The target was the ribonuclease P protein component from Alphaproteobacteria.

Target sequence: MTRRTDIARLRKRRDFLAAAGGRKWAAMSLVLQARERADEDEPRVGFTVTKKVGGAVVRNRARRRLKAAASEILPLAAKQGYDYVLVGRASTLTRAWPDLLDDLRAAMTKVHGAKPHGSQRPARGRPSQRITEGQPSSGGKEDTSHG

Starting binder sequence: ESLYERAMRLFNQYEELVDRNPGLRYSEEAFNLMVNASAAYTLFREQYIAENGGSTPEDDRMHRRMYEIYWDMEDPQ

A model of the two together, with the target as the first chain:
């Protein structure tokens, strides 16, 4: 009996690449990618970290934080037939735990929100919308300030 | 600025950044540009498909180019 099964893992590079082509939401402490598969099998989750985060030890710490967050949030939020990838970024390591969980909850809502219909300007809160020169940290609501 | 225009603007900014400084290819700035370009292009493509009943080969190629560049910035486990 496997009654506490966590969400299955993505394993193949091909599946990670496919998820990179799906919807994405860039939160403060992570990026969430979601891809609808052509089946209705169990959801799967993968974990990546941007290469800039640091060396292997630092990247593994980031992955561990994301795995823990996914274990808290995805069992109730993940949908059948979907692949998810959580992407760690520099702030993944320093984001307070409750805020990291909130970031993931919000990202799950965003990637599963209503499908675009008609014209819609990107509403990621555009880190590219405002020019943030001289910021000591790139925290805040970085987003599609350029778009 | 449409979804398409934003995606292409961000992509062009990424290309300029890396063209001027190849060492920034994996920087946080390059990552932010490409994740947001790819995200905008994905939504543009969804909107286009919804309005037209399918995508075009040109949009498929650009969509793939953006997410492959973005994915190469990651270190999956």
């Amino acid at each position: 009996m496997t009654r506490r099964t966590d969400i299955a893992r993505l394993r193949k590079r091909r599946d990670f690449l496919a998820a990179a082509g799906g919807r994405k939401w860039a939160a403060m402490s992570l990026v969430l990618q979601a891809r609808e598969r052509a089946d209705e099998d169990e959801p799967r989750v993968g974990f990546t970290v941007t290469k800039k985060v640091g060396g292997a030890v630092v990247r593994n710490r980031a992955r561990r934080r994301l795995k823990a967050a996914a274990s808290e949030i995805l069992p109730l939020a993940a949908k059948q037939g979907y692949d998810y990838v959580l992407v760690g970024r520099a702030s993944t390591l320093t984001r307070a735990w409750p805020d990291l969980l909130d970031d993931l909850r919000a990202a799950m809502t965003k990637v599963h929100g209503a499908k675009p219909h008609g014209s819609q300007r990107p509403a990621r809160g555009r880190p590219s919308q405002r020019i943030t020169e001289g910021q000591p940290s790139s925290g805040g609501k970085e987003d599609t300030s350029h778009g | 600025e449409s979804l398409y225009e934003r995606a292409m603007r961000l992509f062009n900014q990424y290309e300029e950044l890396v063209d001027r400084n190849p060492g920034l290819r994996y920087s946080e700035e390059a990552f932010n540009l490409m994740v947001n370009a790819s995200a905008a292009y994905t939504l543009f493509r969804e909107q286009y498909i919804a309005e037209n009943g399918g995508s075009t080969p040109e949009d498929d190629r650009m969509h793939r180019r953006m997410y492959e560049i973005y994915w190469d910035m990651e270190d999956p486990q």

Every structure and binding effect described here was predicted by computation, not measured.

The starting binder served as the first template, the best design so far, to which mutations were added. Met73Ser changed a residue in its third helix whose backbone hydrogen-bonded to that of target Lys51. The variant was predicted to perform far worse than the template and had no reliable pose. Serine can make the same backbone bond, so the contacts did not explain the loss.

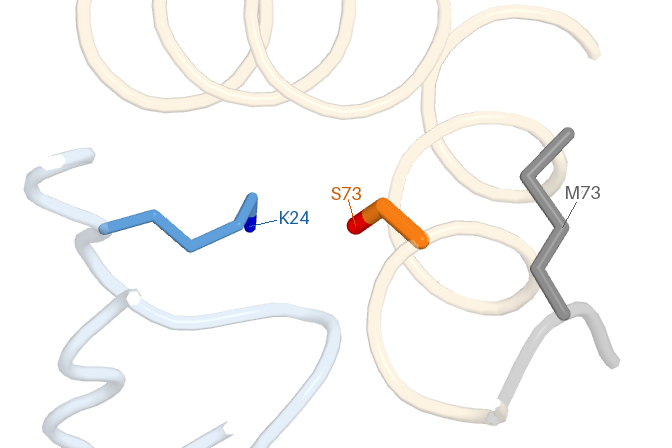
Met73Ser with target Lys24, showing the old side chain in gray, the new in orange and the target in blue. In every panel, a dashed line is a polar contact in that particular model; the text counts only contacts that most of the models share.

Glu51Thr altered a residue in the binder's second helix that only grazed target Ser119. Modelled binding rose, and this design became the template. Thr51 made no lasting contact, the binder shifted, and its Thr42 left target Arg23, none of which clearly accounted for the gain.

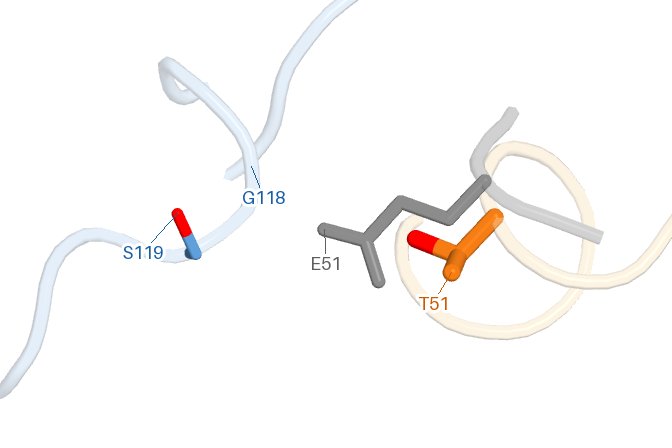
Glu51Thr with target Gly118 and Ser119.

Glu1Ile, at a terminus with no stable target contact, was paired with Asn36Ile, where the second helix brushed target Ala26 and Gln135. Predicted affinity went sharply down, and no dependable complex emerged. Neither mutation could be blamed individually.

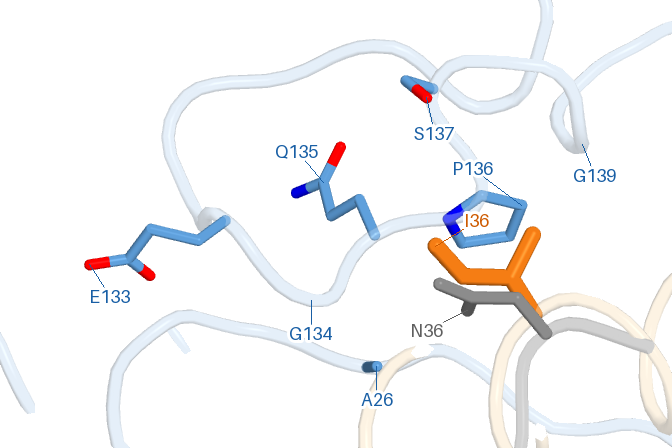
Asn36Ile with target Ala26 and the segment around Gln135.

Glu46Ser removed a second-helix carboxylate that lay against target Arg23 in a salt bridge. Against the target, the variant was predicted to fare far worse than the template. Its placement was uncertain, probably because short, neutral serine could not replace the charge pair.

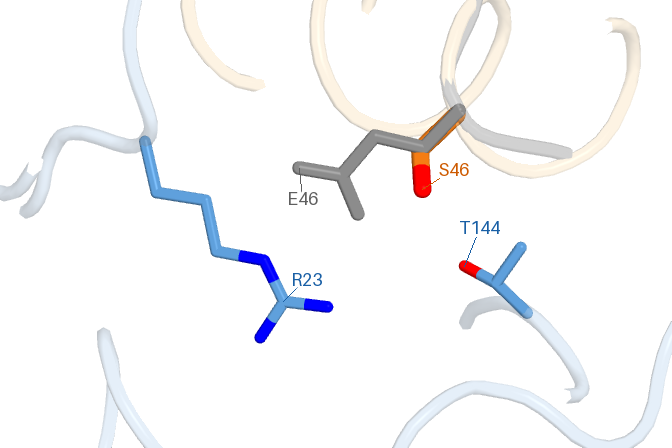
Glu46Ser with target Arg23 and Thr144.

Tyr67Gln replaced a third-helix ring that rested on target Leu17, Ala20 and Gly21. Computed binding dropped steeply. Gln67 still touched Leu17 and Gly21 and hydrogen-bonded to the Leu17 backbone. In the shifted pose, binder Thr42 regained target Arg23, but binder Gln67 and Trp71 both missed Ala20. The new bond apparently could not make up for the ring's broad cover.

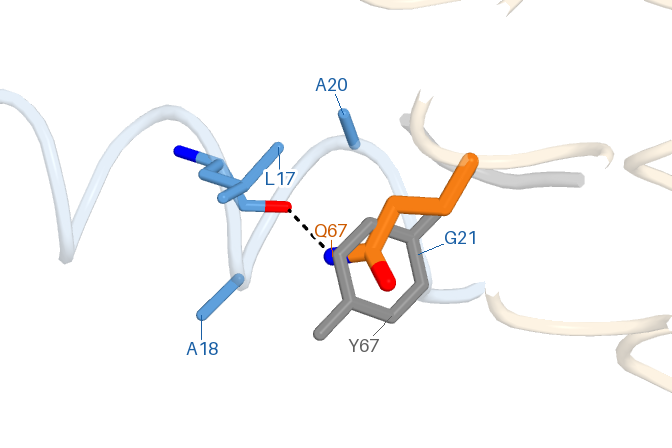
Tyr67Gln with target Leu17, Ala20 and Gly21.

Glu46Tyr and Gln47Tyr changed both the salt-bridge partner of target Arg23 and its neighbour, which had no persistent target contact. Expected affinity was far lower, with no convincing pose. Losing the charge was a plausible cause, though Tyr47 may have contributed.

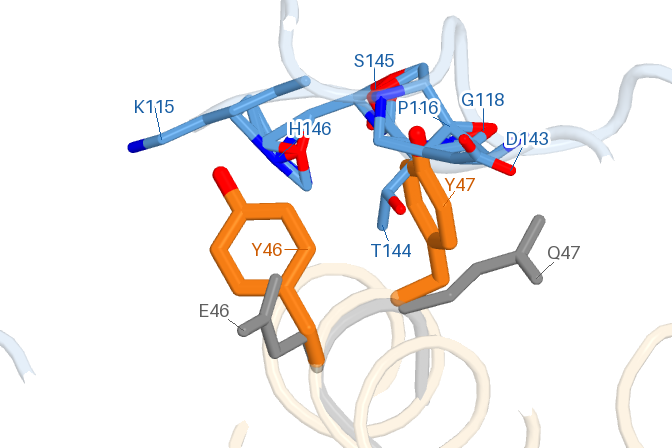
Glu46Tyr and Gln47Tyr with target Lys115, Pro116 and Asp143 to His146.

Glu1Asp shortened the binder's first residue, which had no regular partner on the target. The variant was predicted to perform on par with the template and was not kept. In a shifted pose, Asp1 skimmed target Asp143 and binder Gln77 met target Arg63. Either acid seemed acceptable at this peripheral site.

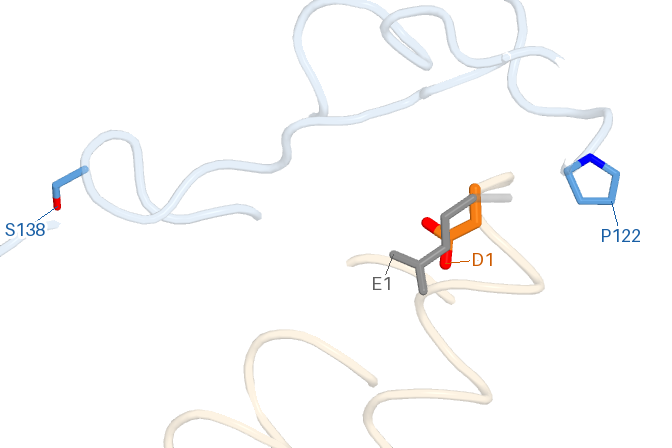
Glu1Asp with target Pro122 and Ser138.

Glu28Lys and Glu46Ile replaced the second-helix glutamates that formed salt bridges with target Arg89 and Arg23, respectively. Binding fell heavily in the model, and the binder could not be placed reliably. Lysine might repel Arg89 and isoleucine offers Arg23 no countercharge, but their effects were not separated.

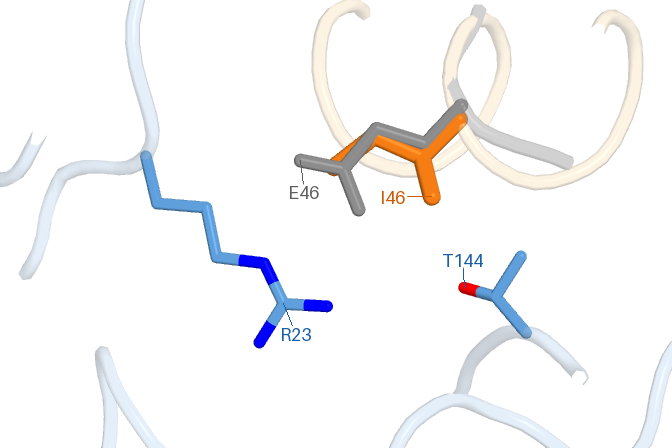
Glu46Ile with target Arg23 and Thr144.

Ser2Asp, in a loop without lasting target contact, accompanied Asn32Asp, at a second-helix residue hydrogen-bonded to target Arg89. Predicted affinity was down by a wide margin, and the pose was unresolved. An acid near arginine might have seemed favorable, so the contacts offered no clear explanation.

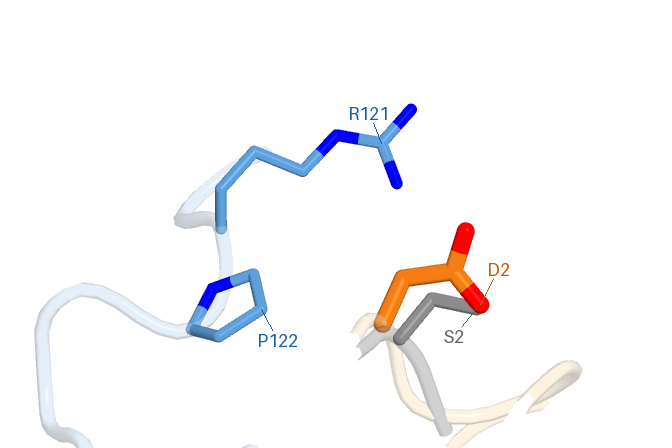
Ser2Asp with target Arg121 and Pro122.

Gln47Ile changed a second-helix residue that held no steady grip on the target. The variant was predicted to do far worse than the template and lacked a credible pose. The contacts gave no reason, although β-branched isoleucine may have suited the helix less well.

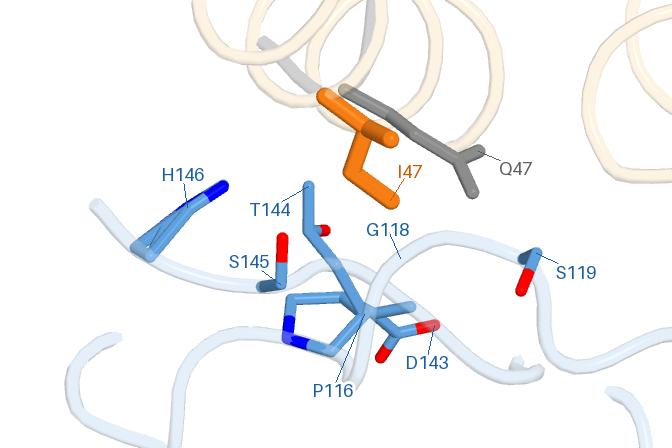
Gln47Ile with target Pro116, Ser119 and Asp143 to His146.

Glu74Asp shortened a residue in the binder's C-terminal loop that leaned on Val87, in a target strand. Modelled binding dropped sharply, leaving no trustworthy complex. With one methylene fewer, aspartate probably offered the valine too little nonpolar surface.

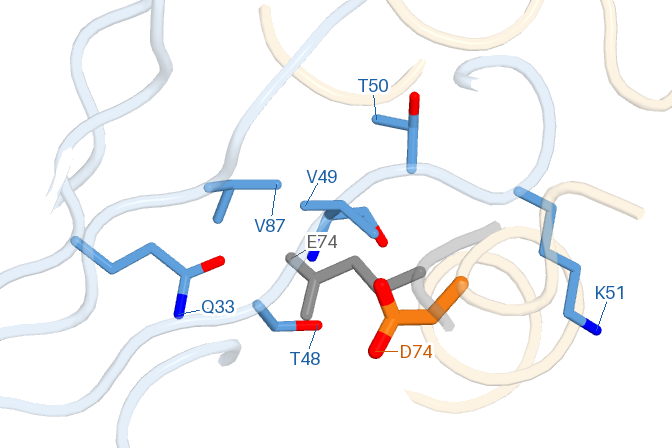
Glu74Asp with target Thr48, Thr50 and Val87.

Trp71Leu removed a third-helix ring that covered target Phe16, Leu17 and Ala20. Computed affinity went down. Leu71 retained Leu17 and Ala20 but not Phe16, while a shift brought binder Ser38 against target Lys24 and let binder Thr42 hydrogen-bond to it. Leucine was probably too small to span the hydrophobic patch.

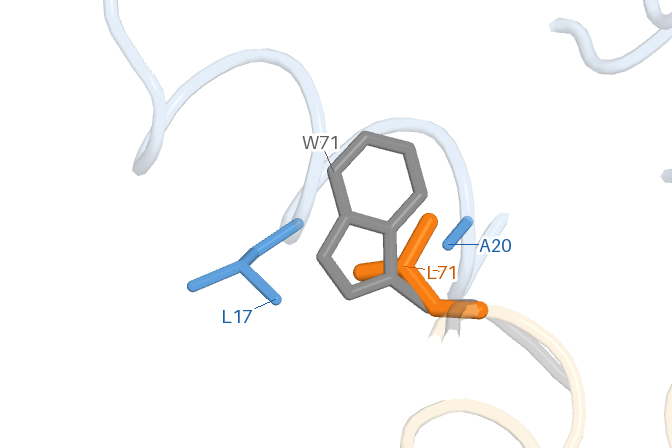
Trp71Leu with target Leu17 and Ala20.

Phe31His altered a second-helix ring seated on target Val31 and Thr50. Against the target, this variant was predicted to perform far worse than the template. No clear pose was found, suggesting that polar histidine was a poor match for the methyl groups of these residues.

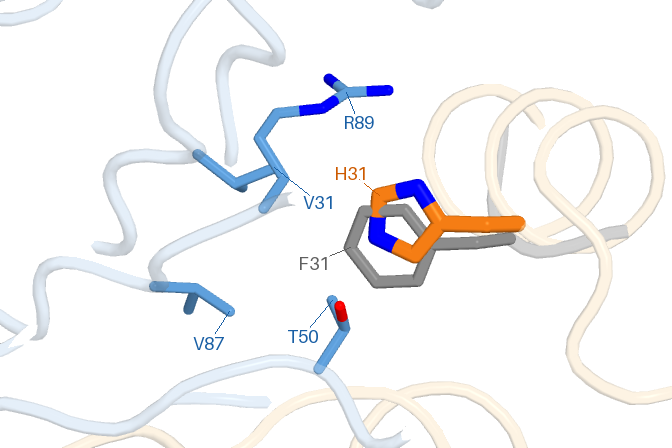
Phe31His with target Val31, Thr50, Val87 and Arg89.

Ser38Trp and Ala50Tyr added bulk to the second helix, where Ser38 had hydrogen-bonded to target Lys24 and Ala50 had no consistent partner. Predicted binding fell steeply, and the arrangement of the complex was uncertain. Tryptophan may have crowded Lys24, but neither mutation was tried alone.

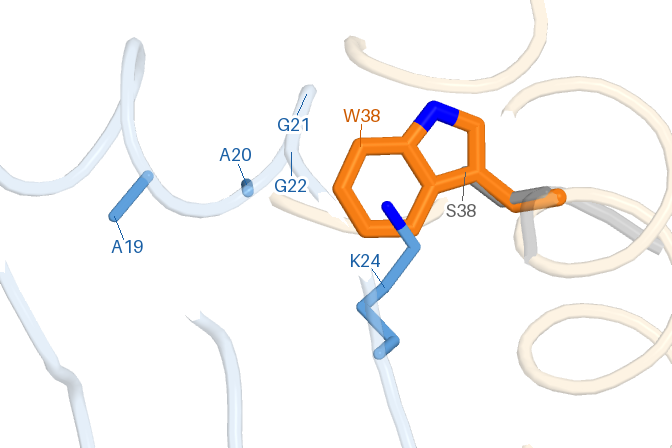
Ser38Trp with target Ala19 to Gly22 and Lys24.

His63Leu replaced a third-helix residue that sat against target Gly21 and hydrogen-bonded to its backbone. Expected affinity was much lower, with no secure pose. Glycine leaves the backbone accessible, and the leucine side chain's inability to bond to it was a likely cause.

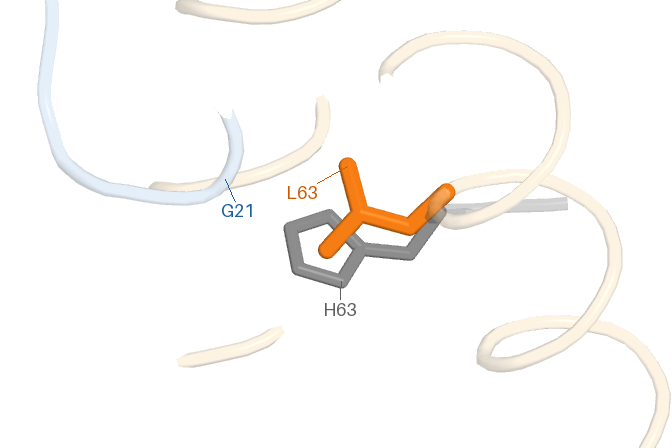
His63Leu with target Gly21.

Tyr67Leu put an aliphatic side chain in place of the ring lying across target Leu17, Ala20 and Gly21. The variant was predicted to fare far worse than the template and could not be positioned with confidence. Together with Tyr67Gln, this suggested that neither hydrophobicity nor polarity alone could replace a broad, flat ring.

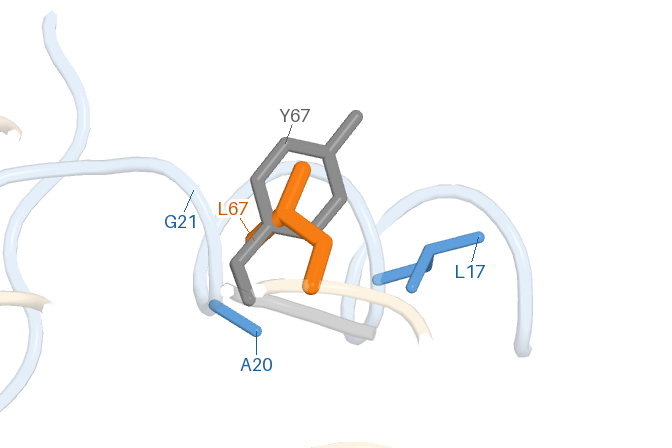
Tyr67Leu with target Leu17, Ala20 and Gly21.

Trp71Tyr exchanged the ring on target Phe16, Leu17 and Ala20 for a smaller one. Binding rose in the model, and this design became the template, with Glu51Thr retained. The pose shifted, but Tyr71 kept the same partners, including the Phe16 that leucine had missed. An aromatic ring seemed to provide the necessary reach, though the contacts did not show why tyrosine surpassed tryptophan.

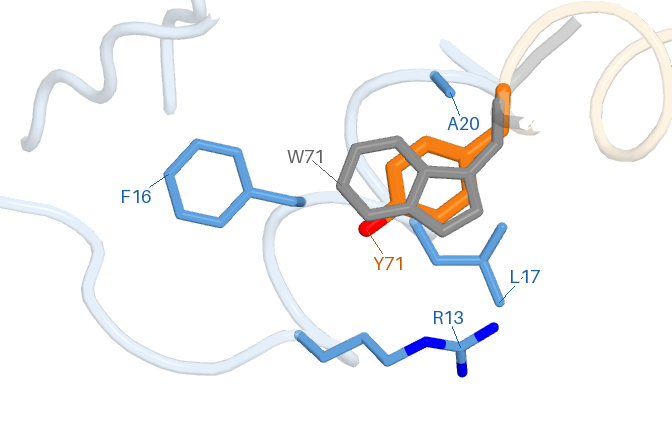
Trp71Tyr with target Arg13, Phe16, Leu17 and Ala20.

Glu74Leu and Asp75Glu came together in the C-terminal loop. In this template, Glu74 touched target Thr48 and Val87, while Asp75 paired its backbone with that of target Val49 and formed a salt bridge with target Arg59. Predicted affinity went up, and both mutations were kept. Leu74 added target Thr50 to its position's contacts. Glu75 preserved the earlier bonds, gained a backbone hydrogen bond to Thr48, and lay along target Val49, Lys51 and Arg59. As the pose shifted, binder Gln77 reached target Phe16, and binder Gln47 lost a contact that this template had made with target Pro116. A nonpolar residue followed by a longer acid plausibly fitted the surface more closely, but neither could be credited alone.

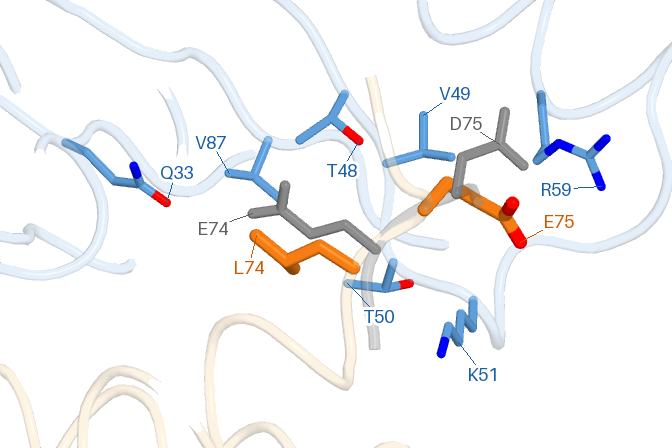
Glu74Leu and Asp75Glu with target Thr48 to Lys51, Arg59 and Val87.

That design was the best overall. It carried Glu51Thr, Trp71Tyr, Glu74Leu and Asp75Glu, had a confidently modelled interface, and was predicted to bind far better than the starting binder.

Final binder sequence: ESLYERAMRLFNQYEELVDRNPGLRYSEEAFNLMVNASAAYTLFREQYIATNGGSTPEDDRMHRRMYEIYYDMLEPQ

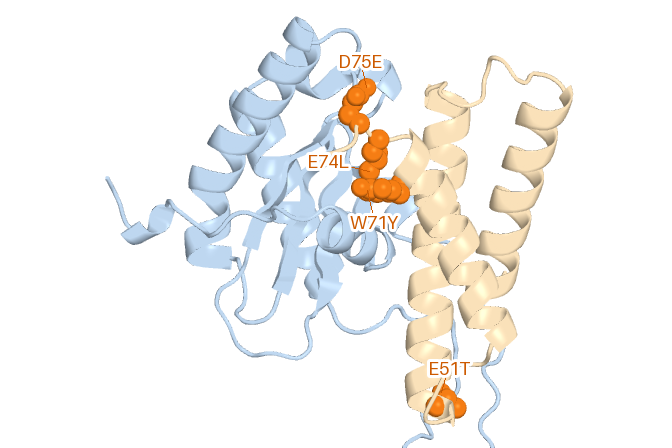
The final complex, with the target in pale blue, the binder in pale orange and the side chains changed from the start as orange spheres.

Overall, the predictions favored aromatic rings on the target's nonpolar patches: binder Tyr67 and Tyr71 over the target helix from Phe16 to Gly21, and binder Phe31 on target Val31 and Thr50. Around these, the favored design set acids at positions 28, 46 and 75 against target Arg89, Arg23 and Arg59, respectively. Binder Asn32, Ser38, His63 and the unvaried Tyr70 supplied hydrogen bonds. Along target Thr48 to Lys51, the preference was for backbone pairing, with binder Met73 retained and Leu74 and Glu75 taken together. Binder Thr51 was also favored, despite lacking a steady contact.

The predictions argued against giving up the rings at binder positions 67 and 71, the charge at 46 or the hydrogen bond at 63, and against histidine at 31 or aspartate at 74. They also disfavored serine at 73 and isoleucine at 47, a warning that a side chain with little apparent contact was not necessarily free to change.